Q: The target is ribosomal subunit interface protein from Psittacicella, possibly just one domain of it: MALDVVGKAFEVTDAIKSHADKVVGKLSKLKVDLSYNTLALKKDGANYVTEYEVQTNLGRFFARGSATDCYVSITEAVNKIYDQVKKKLDKLQHPNKGKVAA

The starting binder is an antibody Fv: VH: QVQLQQSDAELVKPGASVKISCKASGYTYTDYDMHWVKQKPEQGLEWIGYIDMYNGNTKYNEKFKGKATLTADKSSSTAYMQLNSLTSEDSAVYFCKMDPFGYWGQGTTLTVSS VL: DIVMTQSQKFMSTSLGNRVSVTCKASQNVNNFVAWFQQKPGQSPKTLIYSASRRASGVPDRFTGSGSGTDFTLTINNVQSEDLAEYFCQQDYDYPVTFGGGTKLEIK

This is the structural model for those sequences.
Amino acid sequence: MALDVVGKAFEVTDAIKSHADKVVGKLSKLKVDLSYNTLALKKDGANYVTEYEVQTNLGRFFARGSATDCYVSITEAVNKIYDQVKKKLDKLQHPNKGKVAA
Amino acid sequence: QVQLQQSDAELVKPGASVKISCKASGYTYTDYDMHWVKQKPEQGLEWIGYIDMYNGNTKYNEKFKGKATLTADKSSSTAYMQLNSLTSEDSAVYFCKMDPFGYWGQGTTLTVSS
Amino acid sequence: DIVMTQSQKFMSTSLGNRVSVTCKASQNVNNFVAWFQQKPGQSPKTLIYSASRRASGVPDRFTGSGSGTDFTLTINNVQSEDLAEYFCQQDYDYPVTFGGGTKLEIK
């Protein structure tokens, strides 16, 4: 599923889109199916804020990155999603079965 | 299953303050925003603001600056909204909403009367 | 502030029919539109986010469409439990704003 890079009252340049595509490519290592893949950018005071949302076969994931450098905010958001999805995958591969009371 | 549980209805006098809580359960991550929304029967829905549950950053609707203060205790996954200097115009149902996932709390009715 | 206009306050339909609720934004909001259902005395329930994506657990007879300024919530095969008020919302720019709502009645 191709990445959709959009601005919330923010101009998305070709350089920004290219960086986002490159960093999001990291998720291919997790071997999950993506049915929704959207990265939204905005400016909040001195910070660039990246909101990254994915719909996967494991569920819906969302993370936010925030930095004075736009490219750093993108990387931060994607790294958080990577970690969330990886934790979910690890849980399924090493399950704590038998929904233990207390 | 994610649930948002809000504190009980409040009946308060003009000039008082109230603090409404919203506790999230069934979701183990903190990368979400808790939004607050006001609803009066005849006036629809108004956005008050949000708090980022990860870092505590807030954004307010200008209409509610000075009226509302948003805080969070991320260790208990609980967001709070304090409403100050209450008047009859503050009587409404107040909702929390977890974004982007779109889960809504059950609502807290605030009645301001003398 | 971005104004979200739902031009019809009331709509009436019959069981099994198709109904469309419309919402117009005062400026381009890309696809940053959500739709909510609210039954009397209840909290809103999210139906659609990002203009066209169904929230978890929402029946596929609810569909969202549109981008830019014109958005539509379509309910196919209307059921009795669809008696509710429907609101649109934009979160493209702050403040977040809602449409005035459309009450759906079923004959």

Where do they meet?

A: Mainly on the target's strands, which carry charged residues such as K8, E51 and R64 alongside V6, Y36 and F62, and on a helical stretch around K80 and Q84. Target residues have no prefix, while H: and L: mark the binder's heavy and light chains, each numbered sequentially. All structures and outcomes here are computed, not measured.

Q: Does H:D31S/L:D91W strengthen or weaken the complex?

A: It greatly weakens the predicted complex. Originally, H:D31 rests against A63 and forms a salt bridge with K80, while L:D91 pairs with K8. Both charges go, but the mutant cannot be placed reliably, so neither mutation can be singled out.

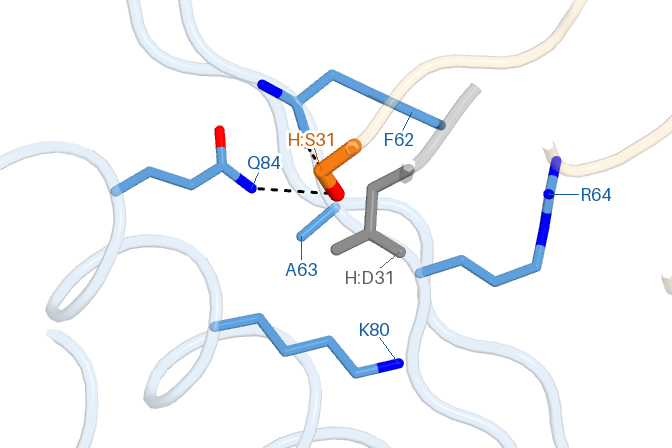
H:D31S near target A63 and K80, with the old side chain gray, the new one orange and target residues blue. Each close-up shows one of several predicted models, with close polar atoms joined by dashes; only those that persist from model to model count as bonds in the text.

Q: Does H:Y50M/L:V96I impair binding?

A: No, it improves predicted binding and becomes the current lead. H:Y50 in CDR-H2 only grazes K42, and methionine finds no lasting contact. Neither valine nor isoleucine at L:96 engages the target steadily, so the contacts leave the gain unexplained.

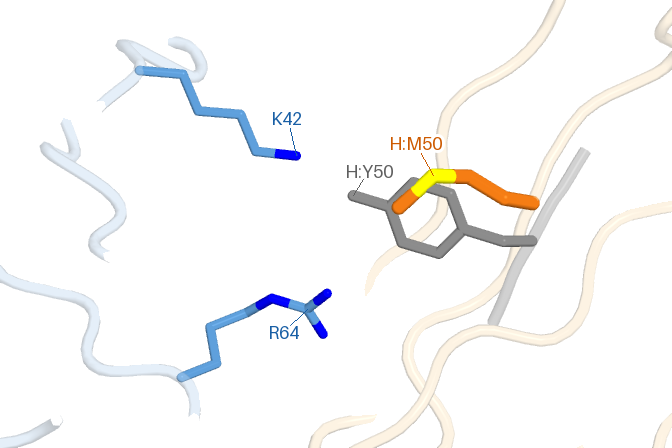
H:Y50M near target K42 and R64.

Q: After L:F32L, does the binder attach better?

A: No, about as before in the prediction, so the mutation is not kept. The CDR-L1 phenylalanine lies against V6, K8 and A40. The smaller leucine loses A40, while L:Y92 gains a backbone-to-backbone hydrogen bond with A9, which may compensate.

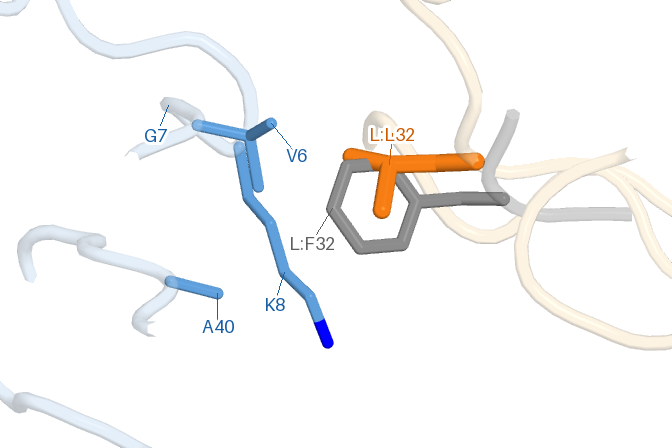
L:F32L near target V6, K8 and A40.

Q: Does the L:N31R mutant retain less affinity than the current lead?

A: No, it has more predicted affinity and takes over as lead. The CDR-L1 asparagine has no steady partner, whereas arginine forms a salt bridge with D4. Its length and positive charge probably bring this acidic strand residue within reach.

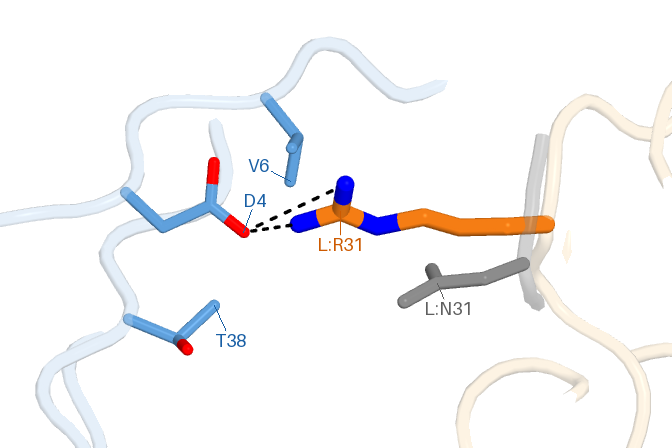
L:N31R near target D4, V6 and T38.

Q: Does H:N55S/L:D91W strengthen or weaken the complex?

A: Neither, as modelled, and the lead stands. H:55 has no steady contact either way. In CDR-L3, tryptophan trades the K8 salt bridge for a hydrogen bond from its backbone to K8 and packing against E51 and F62. Elsewhere, L:R31 gains a hydrogen bond to T38 and H:D33 no longer sits near the like-charged E51, but L:Y94 loses its bond to K42. These changes may cancel.

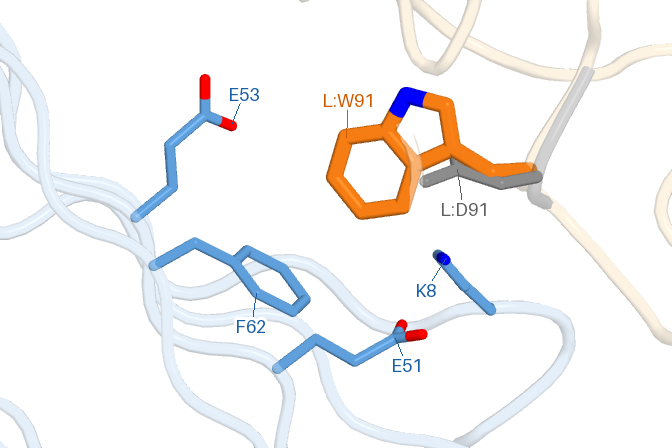
L:D91W near target K8, E51 and F62, with the old binder laid onto the new pose.

Q: Does H:F101N/L:Y49N impair binding?

A: Yes, predicted binding is impaired. H:F101 in CDR-H3 packs against R60 and F62, while asparagine only brushes R60. Framework residue L:49 loses faint contacts with Y36 and R60, and L:R53 ends up near the similarly positive R60. Lost packing and repulsion could both contribute.

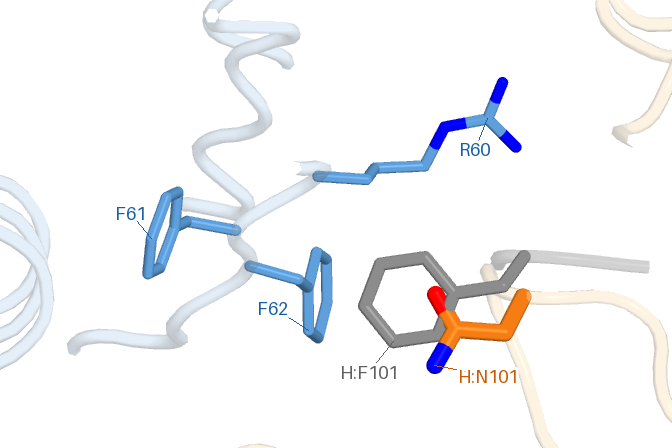
H:F101N near target R60 and F62.

Q: Does the binder attach better with H:P100K/L:Y92L?

A: No, it is predicted to attach far less well, with no dependable pose. In the lead, H:P100 rests on F62 and its backbone hydrogen-bonds to R60, while L:Y92 lies along K8 and bonds to the A9 backbone. Losing either the rigid proline or the aromatic ring could be responsible.

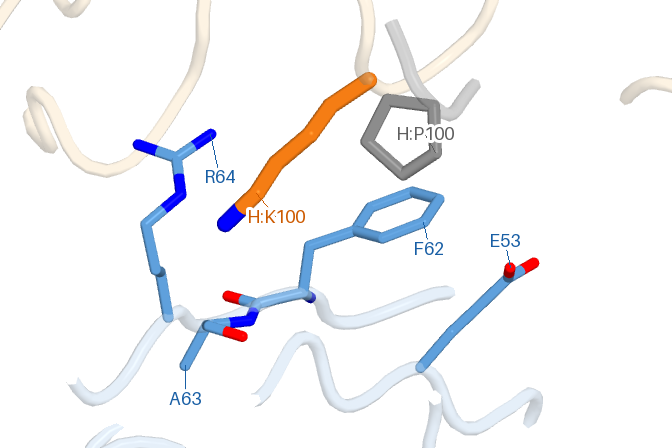
H:P100K near target E53, F62 and R64.

Q: Does L:D91W alone leave less affinity than the current lead has?

A: Yes, far less computed affinity. The K8 salt bridge gives way to a backbone hydrogen bond and packing with K8. Here the ring does not settle against E51 and F62, so it may offer too little in return for the charge.

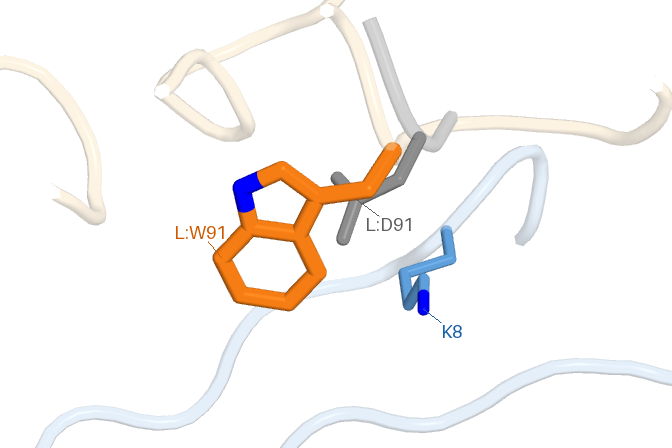
L:D91W beside target K8.

Q: Does L:R31H/L:F32M/L:D91L/L:Y92R strengthen or weaken the complex?

A: It sharply weakens the modelled complex. The replaced residues supply salt bridges to D4 and K8 and aromatic packing over V6, K8 and A9. No trustworthy pose emerges, and the blame cannot be apportioned.

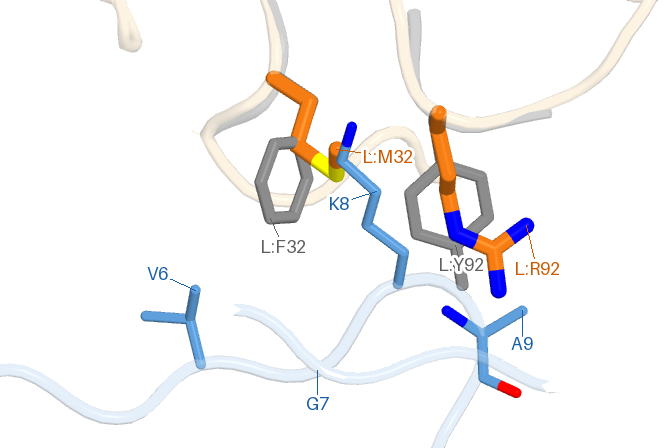
L:F32M/L:Y92R near target V6, K8 and A9, with the mutant laid onto the earlier design's pose.

Q: Does L:F32L impair binding now that the lead carries L:R31?

A: Yes, this time predicted binding suffers. Both side chains touch V6 and K8, and L:Y92 again gains the backbone bond with A9, so the contacts do not account for the drop.

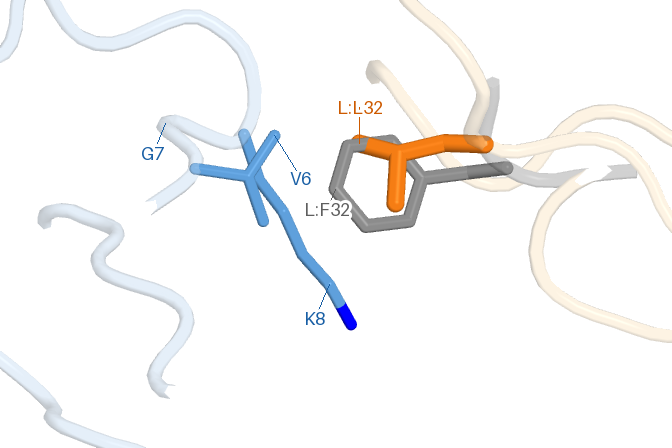
L:F32L near target V6, G7 and K8.

Q: After H:Y29F/H:Y32F/L:N30E/L:Y92W, does the binder attach better?

A: No, it is expected to attach much less well. In the lead, H:Y29 meets F61 and Q84, H:Y32 skims F62, L:N30 has no stable partner, and L:Y92 holds K8 and A9. The aromatic positions stay aromatic, yet the mutant's placement is uncertain, leaving the cause open.

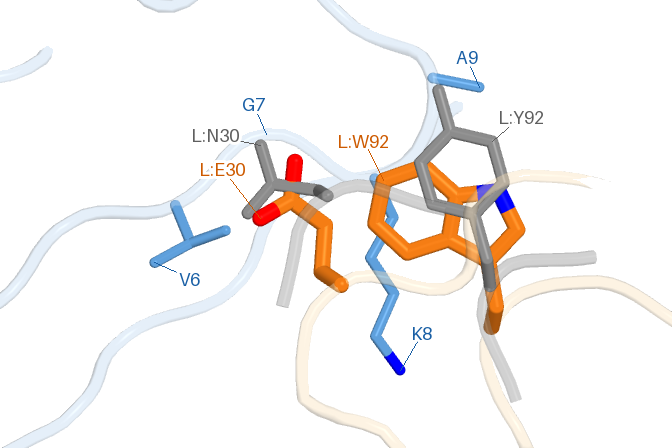
L:N30E/L:Y92W near target V6, K8 and A9.

Q: Does H:D31G/L:R31K/L:F32Y/L:Y94I retain less affinity than the current lead?

A: Yes, much less is predicted, and there is no reliable pose to inspect. The mutations affect H:D31 against F62 and A63, the L:R31 bridge to D4, L:F32 against V6 and K8, and the L:Y94 hydrogen bond to K42, which an isoleucine side chain cannot make.

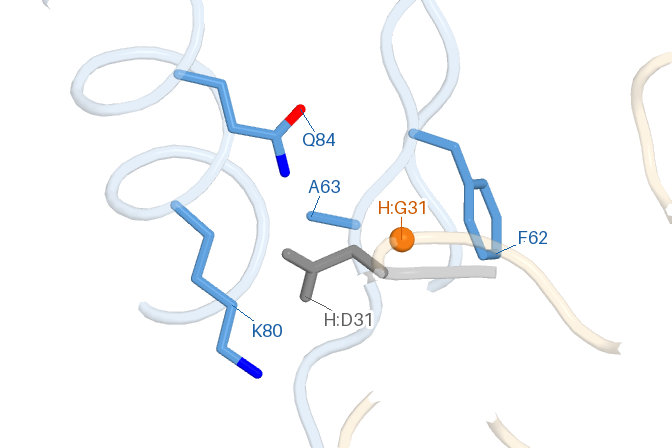
H:D31G near target F62, A63 and K80, with the mutant laid onto the earlier design's pose.

Q: Does L:F32M/L:Y92R strengthen or weaken the complex?

A: It weakens the predicted complex severely, leaving no clear binding position even with L:R31 and L:D91 retained. Both rings around K8 are gone, and arginine might repel that lysine, though these effects are not separated.

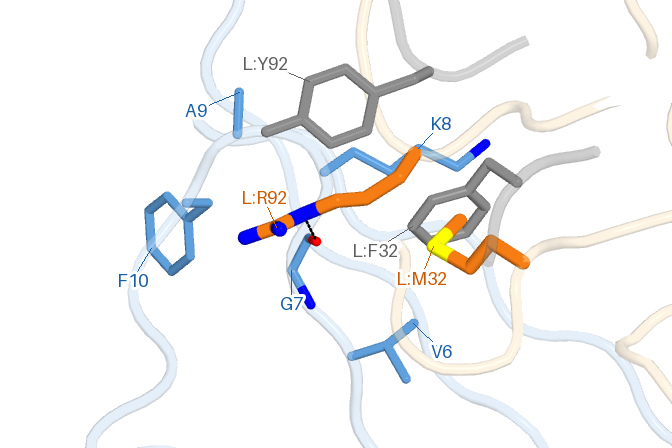
L:F32M/L:Y92R near target V6, K8 and A9.

Q: Does H:Y32E/H:F101T impair binding?

A: Yes, computed binding is impaired. Threonine gives up the packing against R60 and F62, while H:32 swaps a glancing contact with F62 for one with R64. H:Y29 also leaves Q84, although the H:D31 backbone gains a hydrogen bond to R64. The lost packing plausibly outweighs that gain.

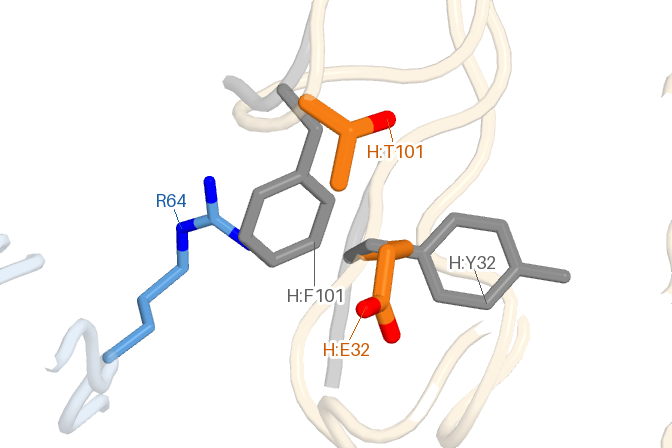
H:Y32E/H:F101T near target R64, with the old binder laid onto the new pose.

Q: Does the binder attach better with H:D33N/L:Y49N?

A: Yes, it is predicted to attach better, and this becomes the current lead. H:D33 in CDR-H1 bridges to R64 but sits near the negative E51. Neutral asparagine hydrogen-bonds to R64, while H:D99 takes up both a salt bridge with R64 and the proximity to E51, so relief of repulsion is an uncertain explanation. L:49 again loses its faint contacts, and neither mutation can take sole credit.

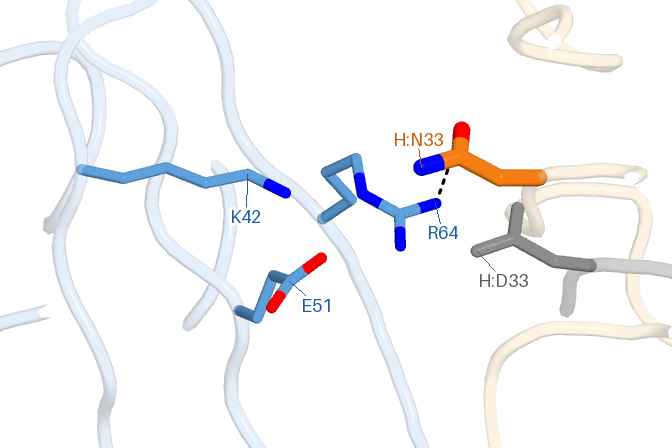
H:D33N near target K42, E51 and R64.

Q: Does H:N33D/H:F101N/L:R53N/L:D91W retain less affinity than the current lead?

A: No, it has more predicted affinity and becomes the lead, in a shifted pose. The restored H:D33 packs and pairs with R64. In CDR-L2, L:N53 keeps the contact with Y36, shedding both arginine's bridge to E53 and its unfavorable closeness to R60. L:W91 exchanges the K8 salt bridge for a backbone hydrogen bond and lies against E51 and F62.

H:N101 only grazes R60, where phenylalanine covered E53, R60 and F62. H:D31 moves from R64 to K80 and Q84, H:M50 reaches R64, and H:Y29 leaves F61. Tryptophan may replace the lost ring at F62, but the gain belongs to the combination.

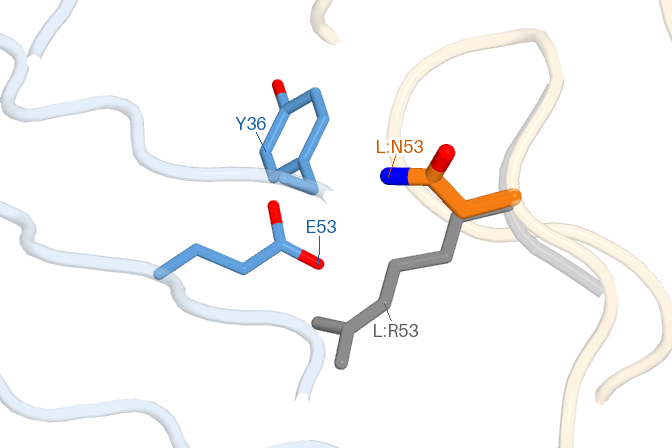
L:R53N near target Y36 and E53, with the old binder laid onto the new pose.

Q: Does L:Y94L strengthen or weaken the complex?

A: It greatly weakens the predicted complex. The CDR-L3 tyrosine lies against K42 and D44, whereas leucine holds nothing steadily. H:D31 also loses its hydrogen bond to Q84, H:D33 its packing with R64, and L:W91 its contact with E51, suggesting that the tyrosine steadies the wider interface.

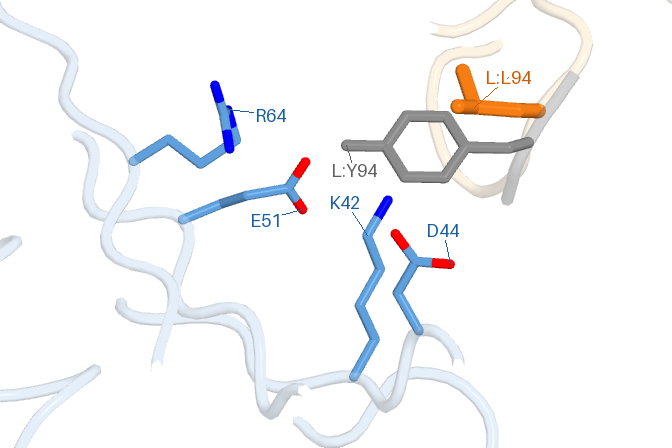
L:Y94L near target K42, D44, E51 and R64.

Q: Which design is best overall?

A: The one carrying H:Y50M/H:F101N/L:N31R/L:Y49N/L:R53N/L:D91W/L:V96I, with a confidently modelled interface and far better predicted binding than the start: VH: QVQLQQSDAELVKPGASVKISCKASGYTYTDYDMHWVKQKPEQGLEWIGMIDMYNGNTKYNEKFKGKATLTADKSSSTAYMQLNSLTSEDSAVYFCKMDPNGYWGQGTTLTVSS VL: DIVMTQSQKFMSTSLGNRVSVTCKASQNVNRFVAWFQQKPGQSPKTLINSASNRASGVPDRFTGSGSGTDFTLTINNVQSEDLAEYFCQQWYDYPITFGGGTKLEIK

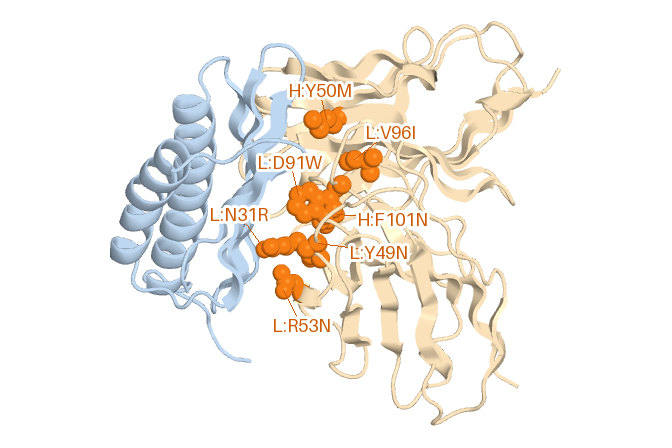
The whole final complex, with the target pale blue, the binder pale orange and side chains that differ from the start as orange spheres.

Q: What does this target want from a binder?

A: The predictions favor a long positive side chain at L:31 for D4, tyrosine at L:94 against K42 and D44, and, less decisively, phenylalanine at L:32 over V6 and K8. Single mutations support each. Tyrosine at L:92 also appears worth keeping for K8 and A9, though it is never changed alone.

On the heavy chain, the favored design meets R64 with the acidic H:D33 and H:D52, D44 with the basic H:K59, and F62 with the ring of H:P100, while H:Y29 and H:D31 hold the helix around Q84.

The predictions argue against stripping the aromatic rings around K8, and possibly against a positive charge near R60. Tryptophan at L:91 and a small polar residue at H:101 feature in a gain only together, alongside other mutations and with the tryptophan reaching E51 and F62, so neither is favored as an isolated change.